# Binder mutations against a polyketide cyclase from Gammaproteobacteria

The most distinctive residue of this target site is an exposed loop phenylalanine that follows a proline. Around it lie a second loop phenylalanine and a helix rich in leucine, so the surface is largely hydrophobic. The target is a polyketide cyclase from Gammaproteobacteria, and the binder is a 67-residue helical miniprotein. All structures and binding outcomes here are computer estimates; none has been measured.

Target sequence: MEFNEKIVIKALPENIYPFYSQVSEWKNWDPDVVYSSIEGDFTQGATGTLKPQKGPEAKIVFTEVTHNKSFTTITKLPFCTITFVHLLEQVGADTEVTHAVNFTGFLSPLFGQLIGKQIKRTLPNTMQGLKKAVEMYNDEQAA

Starting binder sequence: MTPKEELIEIYEKAYEEVENENPTDDPLELLIEILERFEEYVEDGDFDDDEIAEVLLENVKPFVDEL

Backbone model:
Amino acid sequence: MEFNEKIVIKALPENIYPFYSQVSEWKNWDPDVVYSSIEGDFTQGATGTLKPQKGPEAKIVFTEVTHNKSFTTITKLPFCTITFVHLLEQVGADTEVTHAVNFTGFLSPLFGQLIGKQIKRTLPNTMQGLKKAVEMYNDEQAA
Amino acid sequence: MTPKEELIEIYEKAYEEVENENPTDDPLELLIEILERFEEYVEDGDFDDDEIAEVLLENVKPFVDEL
């Protein structure tokens, strides 16, 4: 199971990236996050936790982090891995933001049905939450 | 004892252990914990992937029906 959402945010990648790197603050812009944390720096190999609105608390591992550009996490479920990709691509003065979700492994059809459908339903709200938070912050800085 | 019969016993052991250690009314949480324990046990053994898959398909269906 594999899906993504894209949105254009009226900001440069360097003004969006801090909303990713401040992991404990994700609940402030992502309506699906109850709480989240990271152990240590926002770098490849870091581990953390995330509690979604629905479902159990999950361990997350940061498998890729590229300053002002992207980060990727995985969550391991039994016989299944969920991969979350976050990509910032500059388009002029704006950024096209992509959040992609992929389920792999033998039980990916099962967890795709049980967990993935809900993530797919809520992902547009995550994208709008990020856009709103970033653009409001940028407007306040310009004022 | 066949490899499939051994895998069924491992699954039943994982199920009983999880219920005793972490009682929960959430079927998804229960399923995830049982499967985590089962995965740990089968990784220690020399089981064929097809036999593991067969046992999983037979024992996961009740949870899918509840969810």

The central phenylalanine is target Phe79, preceded by Pro78; the second is target Phe106. In the starting model, binder Phe38, Glu39, Val42, Ile52 and Leu56 all touch Phe79. The side chain of Glu39 also hydrogen-bonds to the backbone of Phe79. Binder Ile32 meets target Leu77 and Phe111, while Leu28, Val60 and Leu67 reach the leucines of the target helix.

## The third binder helix at Phe106 and Phe79

The first mutant carries alanine 53 to tyrosine, on the third helix of the binder. Predicted affinity is flat, and the working design stays as it was. Alanine 53 has no steady target contact, whereas the tyrosine lies against target Phe106. Adding an aromatic ring there is apparently not enough to improve the modelled binding.

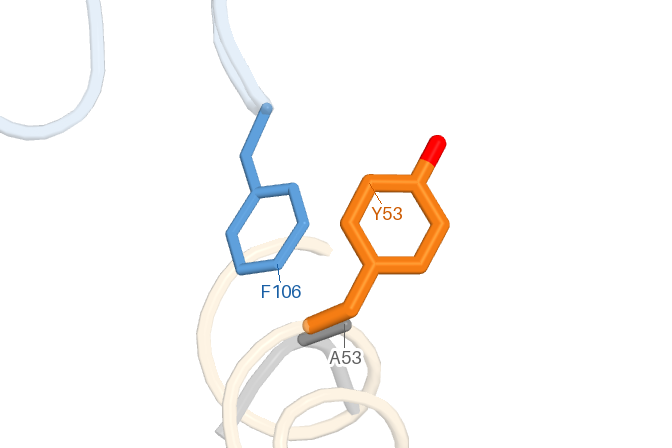
Alanine 53 to tyrosine beside target Phe106, with the old side chain in gray, the new one in orange and the target in blue. Only one of the repeated predictions is pictured each time, with dashes for its possible hydrogen bonds; the description keeps to bonds found in a majority of the models.

The next mutant changes the same residue, alanine 53 to lysine. The predicted consequence for binding is enhancement, and lysine 53 enters the working design. Lysine also contacts Phe106, and nearby binder Leu57 now reaches that ring, while Leu28 gains target Ile115. A plausible reason is that the long hydrocarbon part of lysine covers the ring while its charge stays in water.

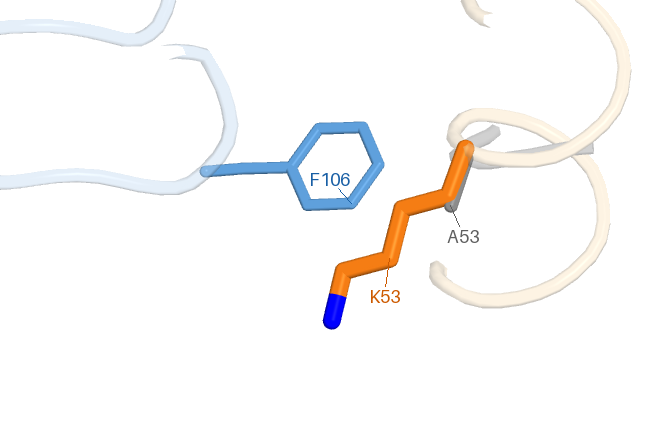
Alanine 53 to lysine beside target Phe106.

Another mutant combines glutamate 39 to serine, on the second helix, with leucine 56 to phenylalanine, on the third. It is expected to lose a great deal of affinity, and neither mutation is kept. Serine 39 still touches Phe79 but gives up Pro78 and the side-chain hydrogen bond to the Phe79 backbone. Phenylalanine 56 trades Phe79 and Phe106 for Leu107, and Ile52 and Leu57 lose their contacts with those two rings. Lost hold on the aromatic residues probably contributes, but the pair does not show which mutation costs more.

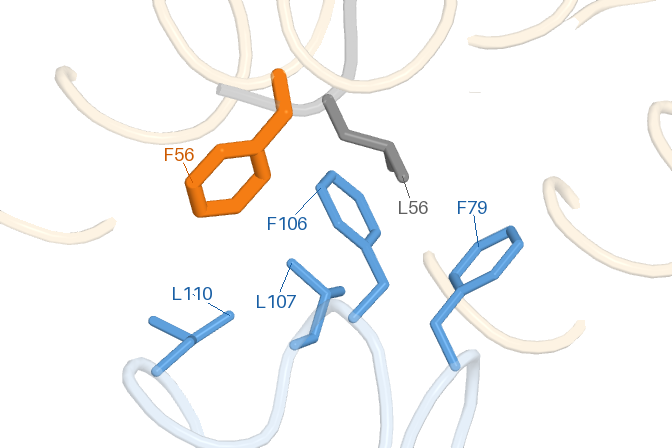
Leucine 56 to phenylalanine, with target Phe79, Phe106, Leu107 and Leu110.

## From Pro78 to Leu114

The working design next receives glutamate 36 to serine, on the second helix, and leucine 67 to isoleucine, at the C-terminal end. With both, the predicted hold on the target tightens, and both are carried forward. Glutamate 36 rests on Pro78, which serine scarcely reaches; isoleucine 67 keeps the leucine's contact with Leu114. A charged side chain may gain little from a proline, so its loss could be cheap, but the contacts do not reveal where the improvement arises.

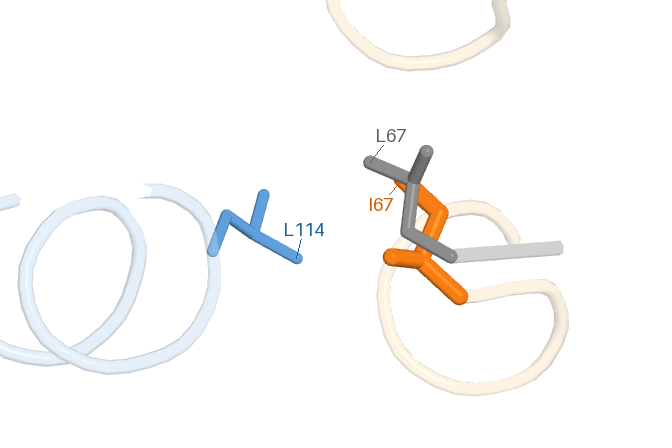
Leucine 67 to isoleucine beside target Leu114.

Two third-helix mutations follow: isoleucine 52 to lysine and valine 60 to serine. The model predicts that binding holds, and the working design is unchanged. Lysine 52 leaves Phe79 for Phe106, while serine 60 remains against Leu110. Elsewhere, Leu56 exchanges Phe106 for Leu107, Glu29 reaches Pro56 and Val64 reaches Leu114. These gains may offset the lost hydrophobic contact at Phe79.

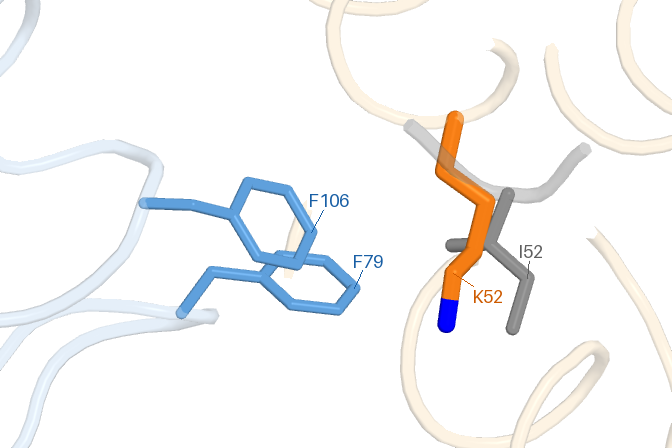
Isoleucine 52 to lysine, with target Phe79 and Phe106.

Isoleucine 52 to threonine is then tested alone. According to the prediction, it makes the binder worse at holding the target, and isoleucine stays. Threonine still sits against Phe79, and Glu29 gains Pro56, so the number of neighbors does not account for the loss. The likely cost is chemical: threonine places a polar hydroxyl where isoleucine offers only hydrocarbon.

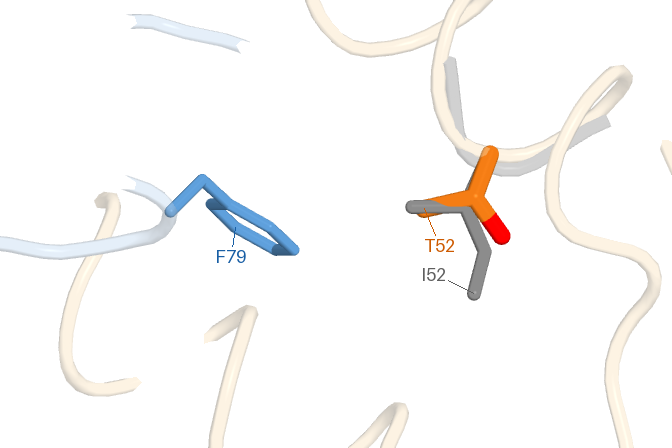
Isoleucine 52 to threonine beside target Phe79.

The following mutant pairs leucine 28 to methionine with phenylalanine 38 to tryptophan, both on the second helix. Its predicted affinity is down, and by a large margin, so both mutations are dropped. Methionine 28 keeps Leu114 and Ile115, tryptophan 38 keeps Phe79, and Leu56 even gains Leu107. The contacts therefore leave the result unexplained. The greater bulk of tryptophan may fit poorly, but neither mutation is tested alone.

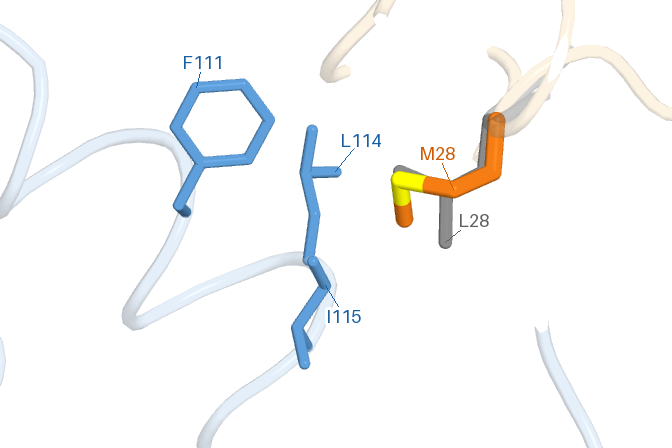
Leucine 28 to methionine, with target Phe111, Leu114 and Ile115.

## The first helix and the Phe106 to Leu110 stretch

Proline 3 to alanine lies near the start of the first binder helix. For binding, the predicted consequence is no net effect, and proline is retained. Neither side chain has a steady target contact, which is consistent with a position that matters little to the modelled interface.

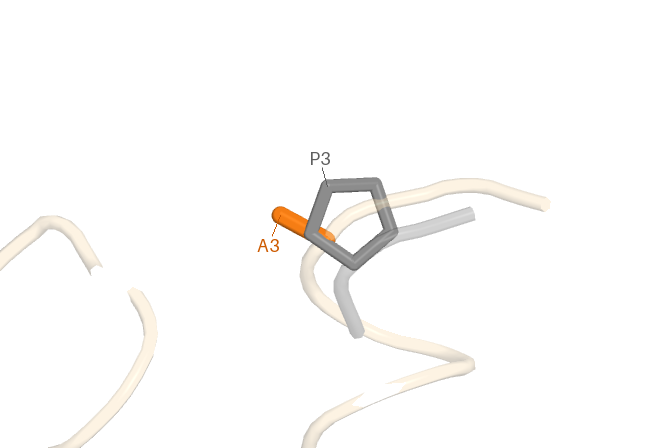
Proline 3 to alanine, with no target residue close enough to be drawn.

A triple mutant on the third helix carries lysine 53 to valine, leucine 56 to valine and leucine 57 to tryptophan. It is expected to keep the affinity of the working design, which remains in place. Valine 53 still touches Phe106. Valine 56 gives up both Phe79 and Phe106 for Leu107, and tryptophan 57 moves from Phe106 to Leu107 and Leu110. Meanwhile Ile52 gains Phe106, Val42 gains Phe79 and Glu29 gains Pro56. Hydrophobic contact seems to be redistributed rather than increased, though effects of single mutations could also be cancelling.

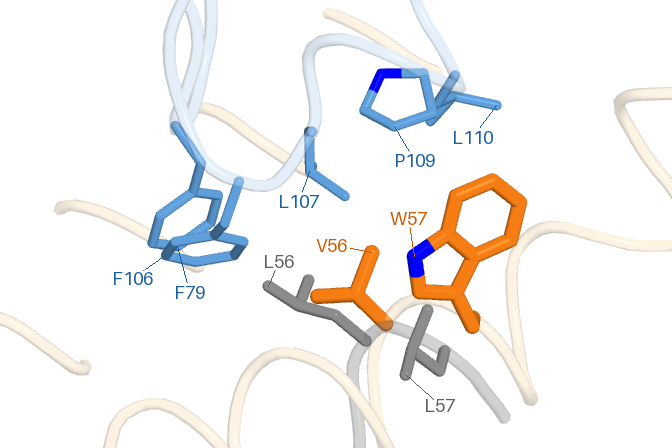
Leucine 56 to valine and leucine 57 to tryptophan, with target Phe79, Phe106, Leu107, Pro109 and Leu110.

Another triple mutant has leucine 31 to glutamine, lysine 53 to proline and valine 60 to glutamate. With these changes, the predicted hold loosens greatly, and none is kept. Glutamine 31 loses a marginal contact with Leu110 and Leu114, and glutamate 60 loses Leu110 altogether. Proline 53 still touches Phe106, while Glu29, Ile32 and Leu35 gain contacts with Pro56, Pro78 and Leu107 respectively. The new contacts evidently do not compensate. Replacing hydrophobic side chains with polar ones beside leucines is a likely contributor, but the mutations cannot be separated.

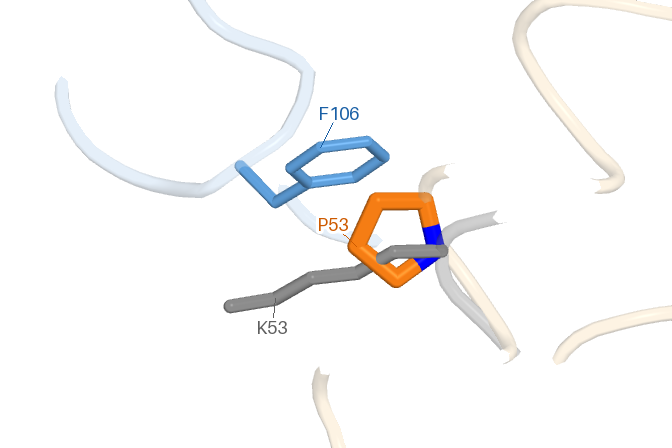
Lysine 53 to proline beside target Phe106.

## Leu77, Phe111 and the neighboring loops

Glycine 45 to leucine falls in the binder loop between the second and third helices. Its predicted effect is that binding holds, and glycine stays. Neither residue has a steady target contact, so the added hydrophobic side chain brings no visible benefit at the interface.

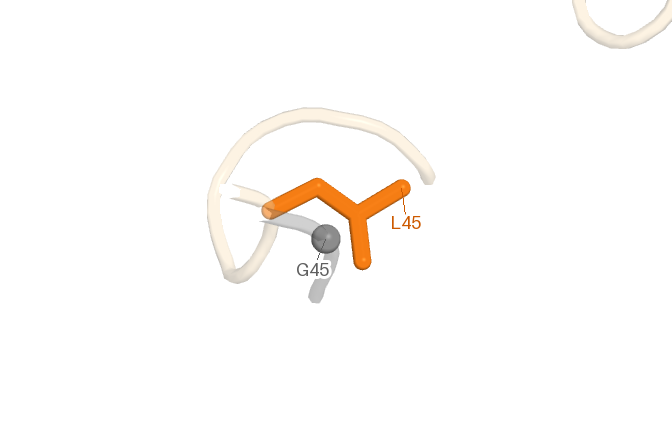
Glycine 45 to leucine, with no target residue close enough to be drawn.

Isoleucine 32 to tyrosine changes the middle of the second helix. The prediction makes this binder worse at holding the target, and isoleucine is retained. Isoleucine touches Leu77 and Phe111; tyrosine keeps Leu77 but exchanges Phe111 for Pro78. The larger, partly polar tyrosine probably suits this hydrophobic spot less well than the compact isoleucine.

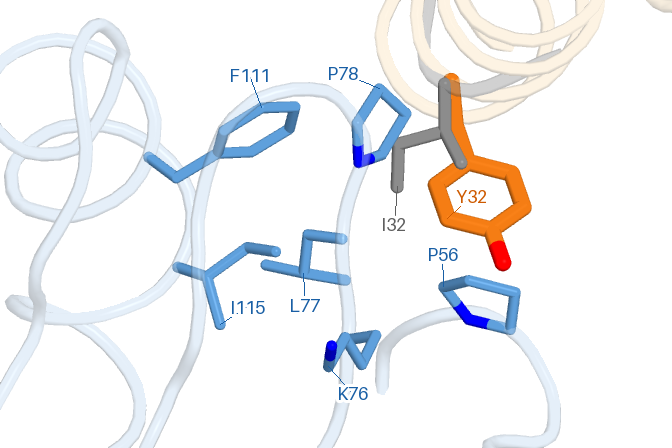
Isoleucine 32 to tyrosine, with target Pro56, Lys76, Leu77, Pro78, Phe111 and Ile115.

Three mutations are then combined: leucine 28 to valine on the second helix, with leucine 57 to methionine and valine 64 to alanine on the third. Predicted affinity is up, and all three join the working design. Valine 28 keeps Leu114 but releases Ile115, methionine 57 holds Phe106, and alanine 64 has only marginal contact with Leu110 and Gln113. Glu29 also gains Pro56. Smaller side chains at 28 and 64 may ease crowding, but the contacts do not establish this or single out one mutation.

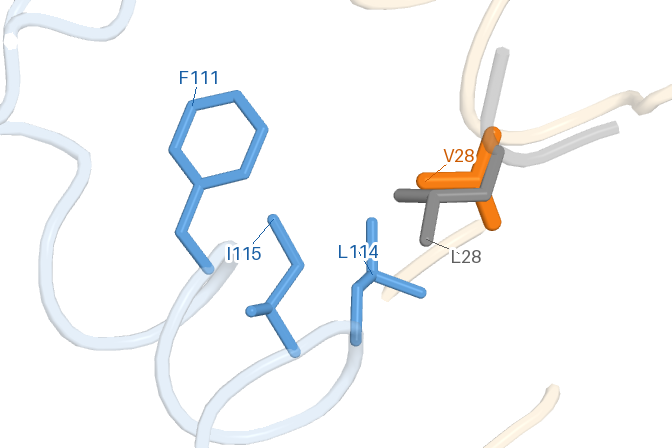
Leucine 28 to valine, with target Phe111, Leu114 and Ile115.

Valine 55 to alanine lies on the third helix, away from the target. What follows for binding is a predicted impairment, and valine remains. Neither side chain makes a steady target contact, so the interface offers no direct explanation. Alanine is smaller, and may weaken hydrophobic packing within the binder itself.

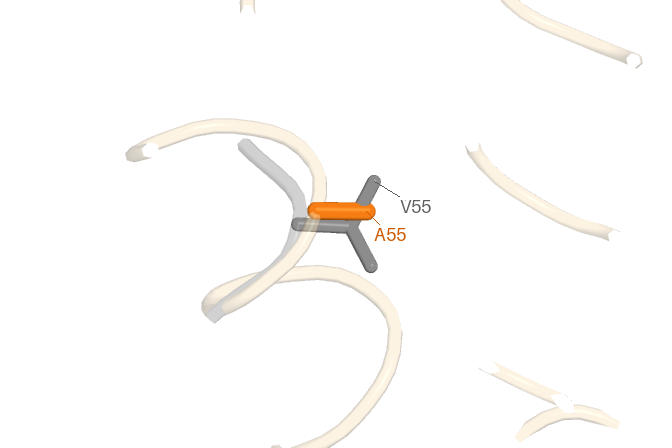
Valine 55 to alanine, with no target residue close enough to be drawn.

## Phe79, Phe106 and Leu110 together

The next mutant joins aspartate 48 to threonine, in the loop before the third helix, with isoleucine 52 to lysine and valine 60 to serine. It is predicted to lose much of its affinity for the target, and the working design stands. Position 48 has no steady target contact before or after. Lysine 52 again shifts from Phe79 to Phe106, but serine 60 now scarcely meets Leu110, Val28 loses Leu114 and Met57 loses Phe106. This broader loss of hydrophobic contact may explain why the mutant fares worse than the earlier lysine and serine pair. Threonine 48 and the altered working design both differ from that test, so the cause remains open.

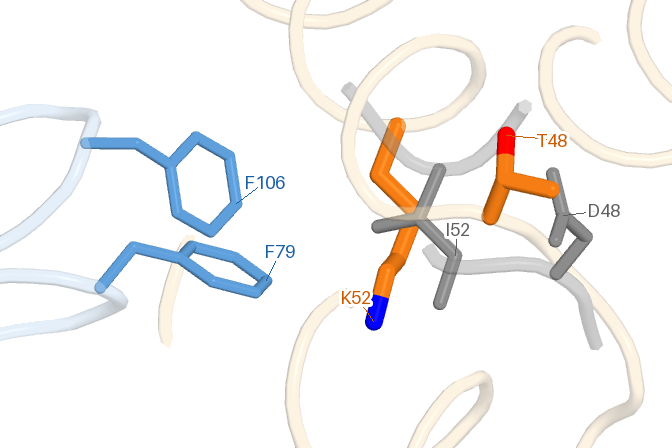
Isoleucine 52 to lysine and aspartate 48 to threonine, with target Phe79 and Phe106.

Leucine 56 to phenylalanine returns alongside valine 60 to serine and aspartate 65 to alanine, all on the third helix. With this trio, the modelled hold on the target is far looser, and no mutation is adopted. Phenylalanine 56 keeps Phe79 and Phe106 and adds Leu107. However, serine 60 loses Leu110 and Met57 loses Phe106; position 65 touches nothing steadily in either form. The lost hydrophobic contacts probably outweigh the one gained.

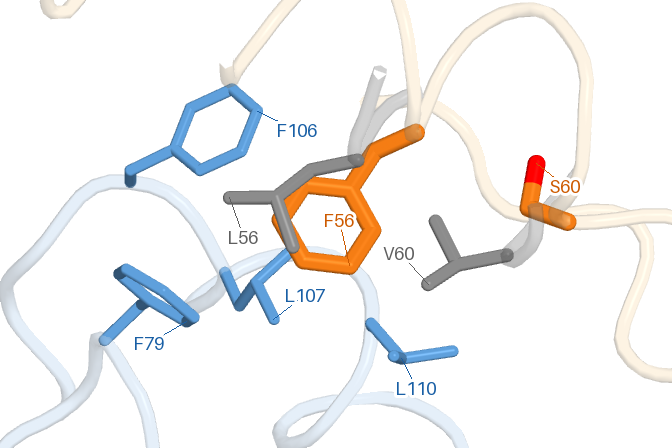
Leucine 56 to phenylalanine and valine 60 to serine, with target Phe79, Phe106, Leu107 and Leu110.

Aspartate 46 to glycine sits in the same loop as glycine 45. It is predicted to leave the binder no better or worse at holding the target, and aspartate stays. Neither residue has a steady target contact. The only shift is at Ile67, which exchanges Leu114 for Leu110, one leucine for another.

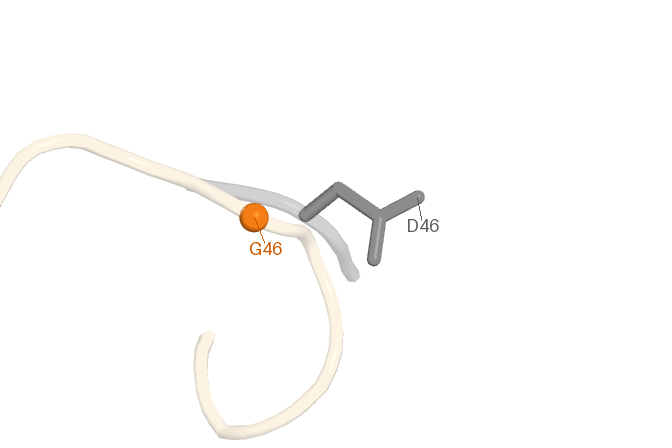
Aspartate 46 to glycine, with no target residue close enough to be drawn.

Leucine 56 to phenylalanine is finally examined alone. Predicted binding worsens, and leucine remains. The phenylalanine again touches Phe79, Phe106 and Leu107, yet Met57 loses Phe106 and Val60 loses Leu110. Its bulk probably disturbs these neighbors. The mutation is therefore unfavorable by itself in this design, although the larger loss of the preceding trio suggests that its companions add to the cost.

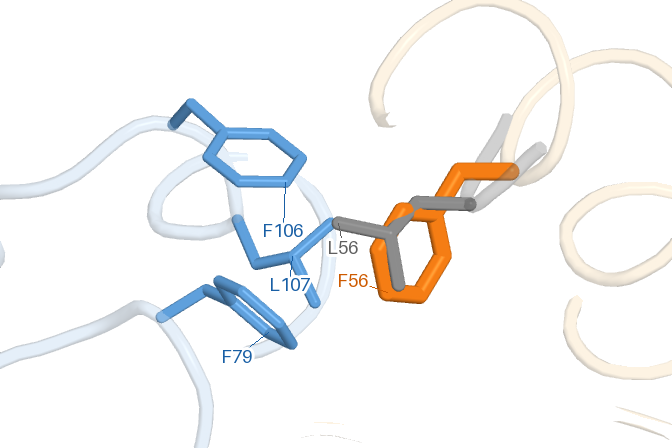
Leucine 56 to phenylalanine, with target Phe79, Phe106 and Leu107.

## The final design

The best design carries serine 36, lysine 53, isoleucine 67, valine 28, methionine 57 and alanine 64. It is predicted to bind far better than the starting binder, and its interface is modelled with confidence.

Final binder sequence: MTPKEELIEIYEKAYEEVENENPTDDPVELLIEILSRFEEYVEDGDFDDDEIKEVLMENVKPFADEI

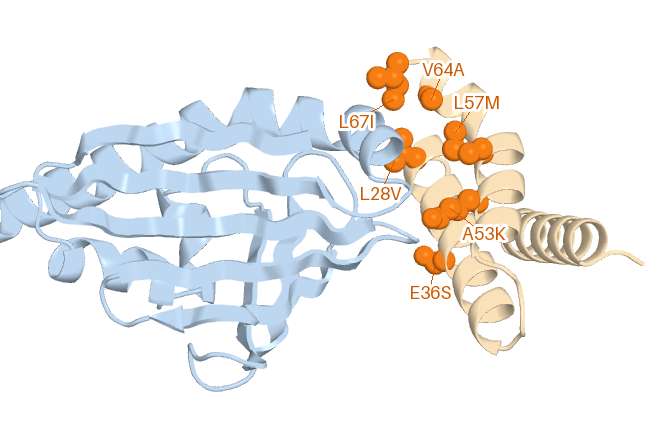
The whole final complex, with the target in pale blue, the binder in pale orange and the side chains that differ from the start as orange spheres.

## What this target wants from a binder

The predictions favor a hydrophobic surface centered on target Phe79 and Phe106. At binder position 52, isoleucine is preferred to threonine; lysine gives mixed results, always in combination. At 56, leucine serves better than phenylalanine, while valine is tolerated within a triple mutant. Lysine suits position 53, where it outperforms alanine and merely touching Phe106 is not sufficient.

On the second helix, isoleucine 32 fits Leu77 and Phe111 better than tyrosine. Phe38 and Glu39 are worth keeping, the latter for its side-chain hydrogen bond to Phe79, although their replacements were tested only in pairs. Toward the target helix, valine 28, valine 60 and isoleucine 67 supply compact hydrophobic contacts. Serine at 60 is neutral in one combination and accompanies large losses in two others, and glutamate accompanies another, so polar groups there are a risk.

The main things to avoid are bulk that displaces neighboring side chains and polarity placed against the hydrophobic surface. Contact alone is a poor guide: valine 55 matters to the prediction without touching the target, whereas changes at positions 3, 45 and 46 make little difference.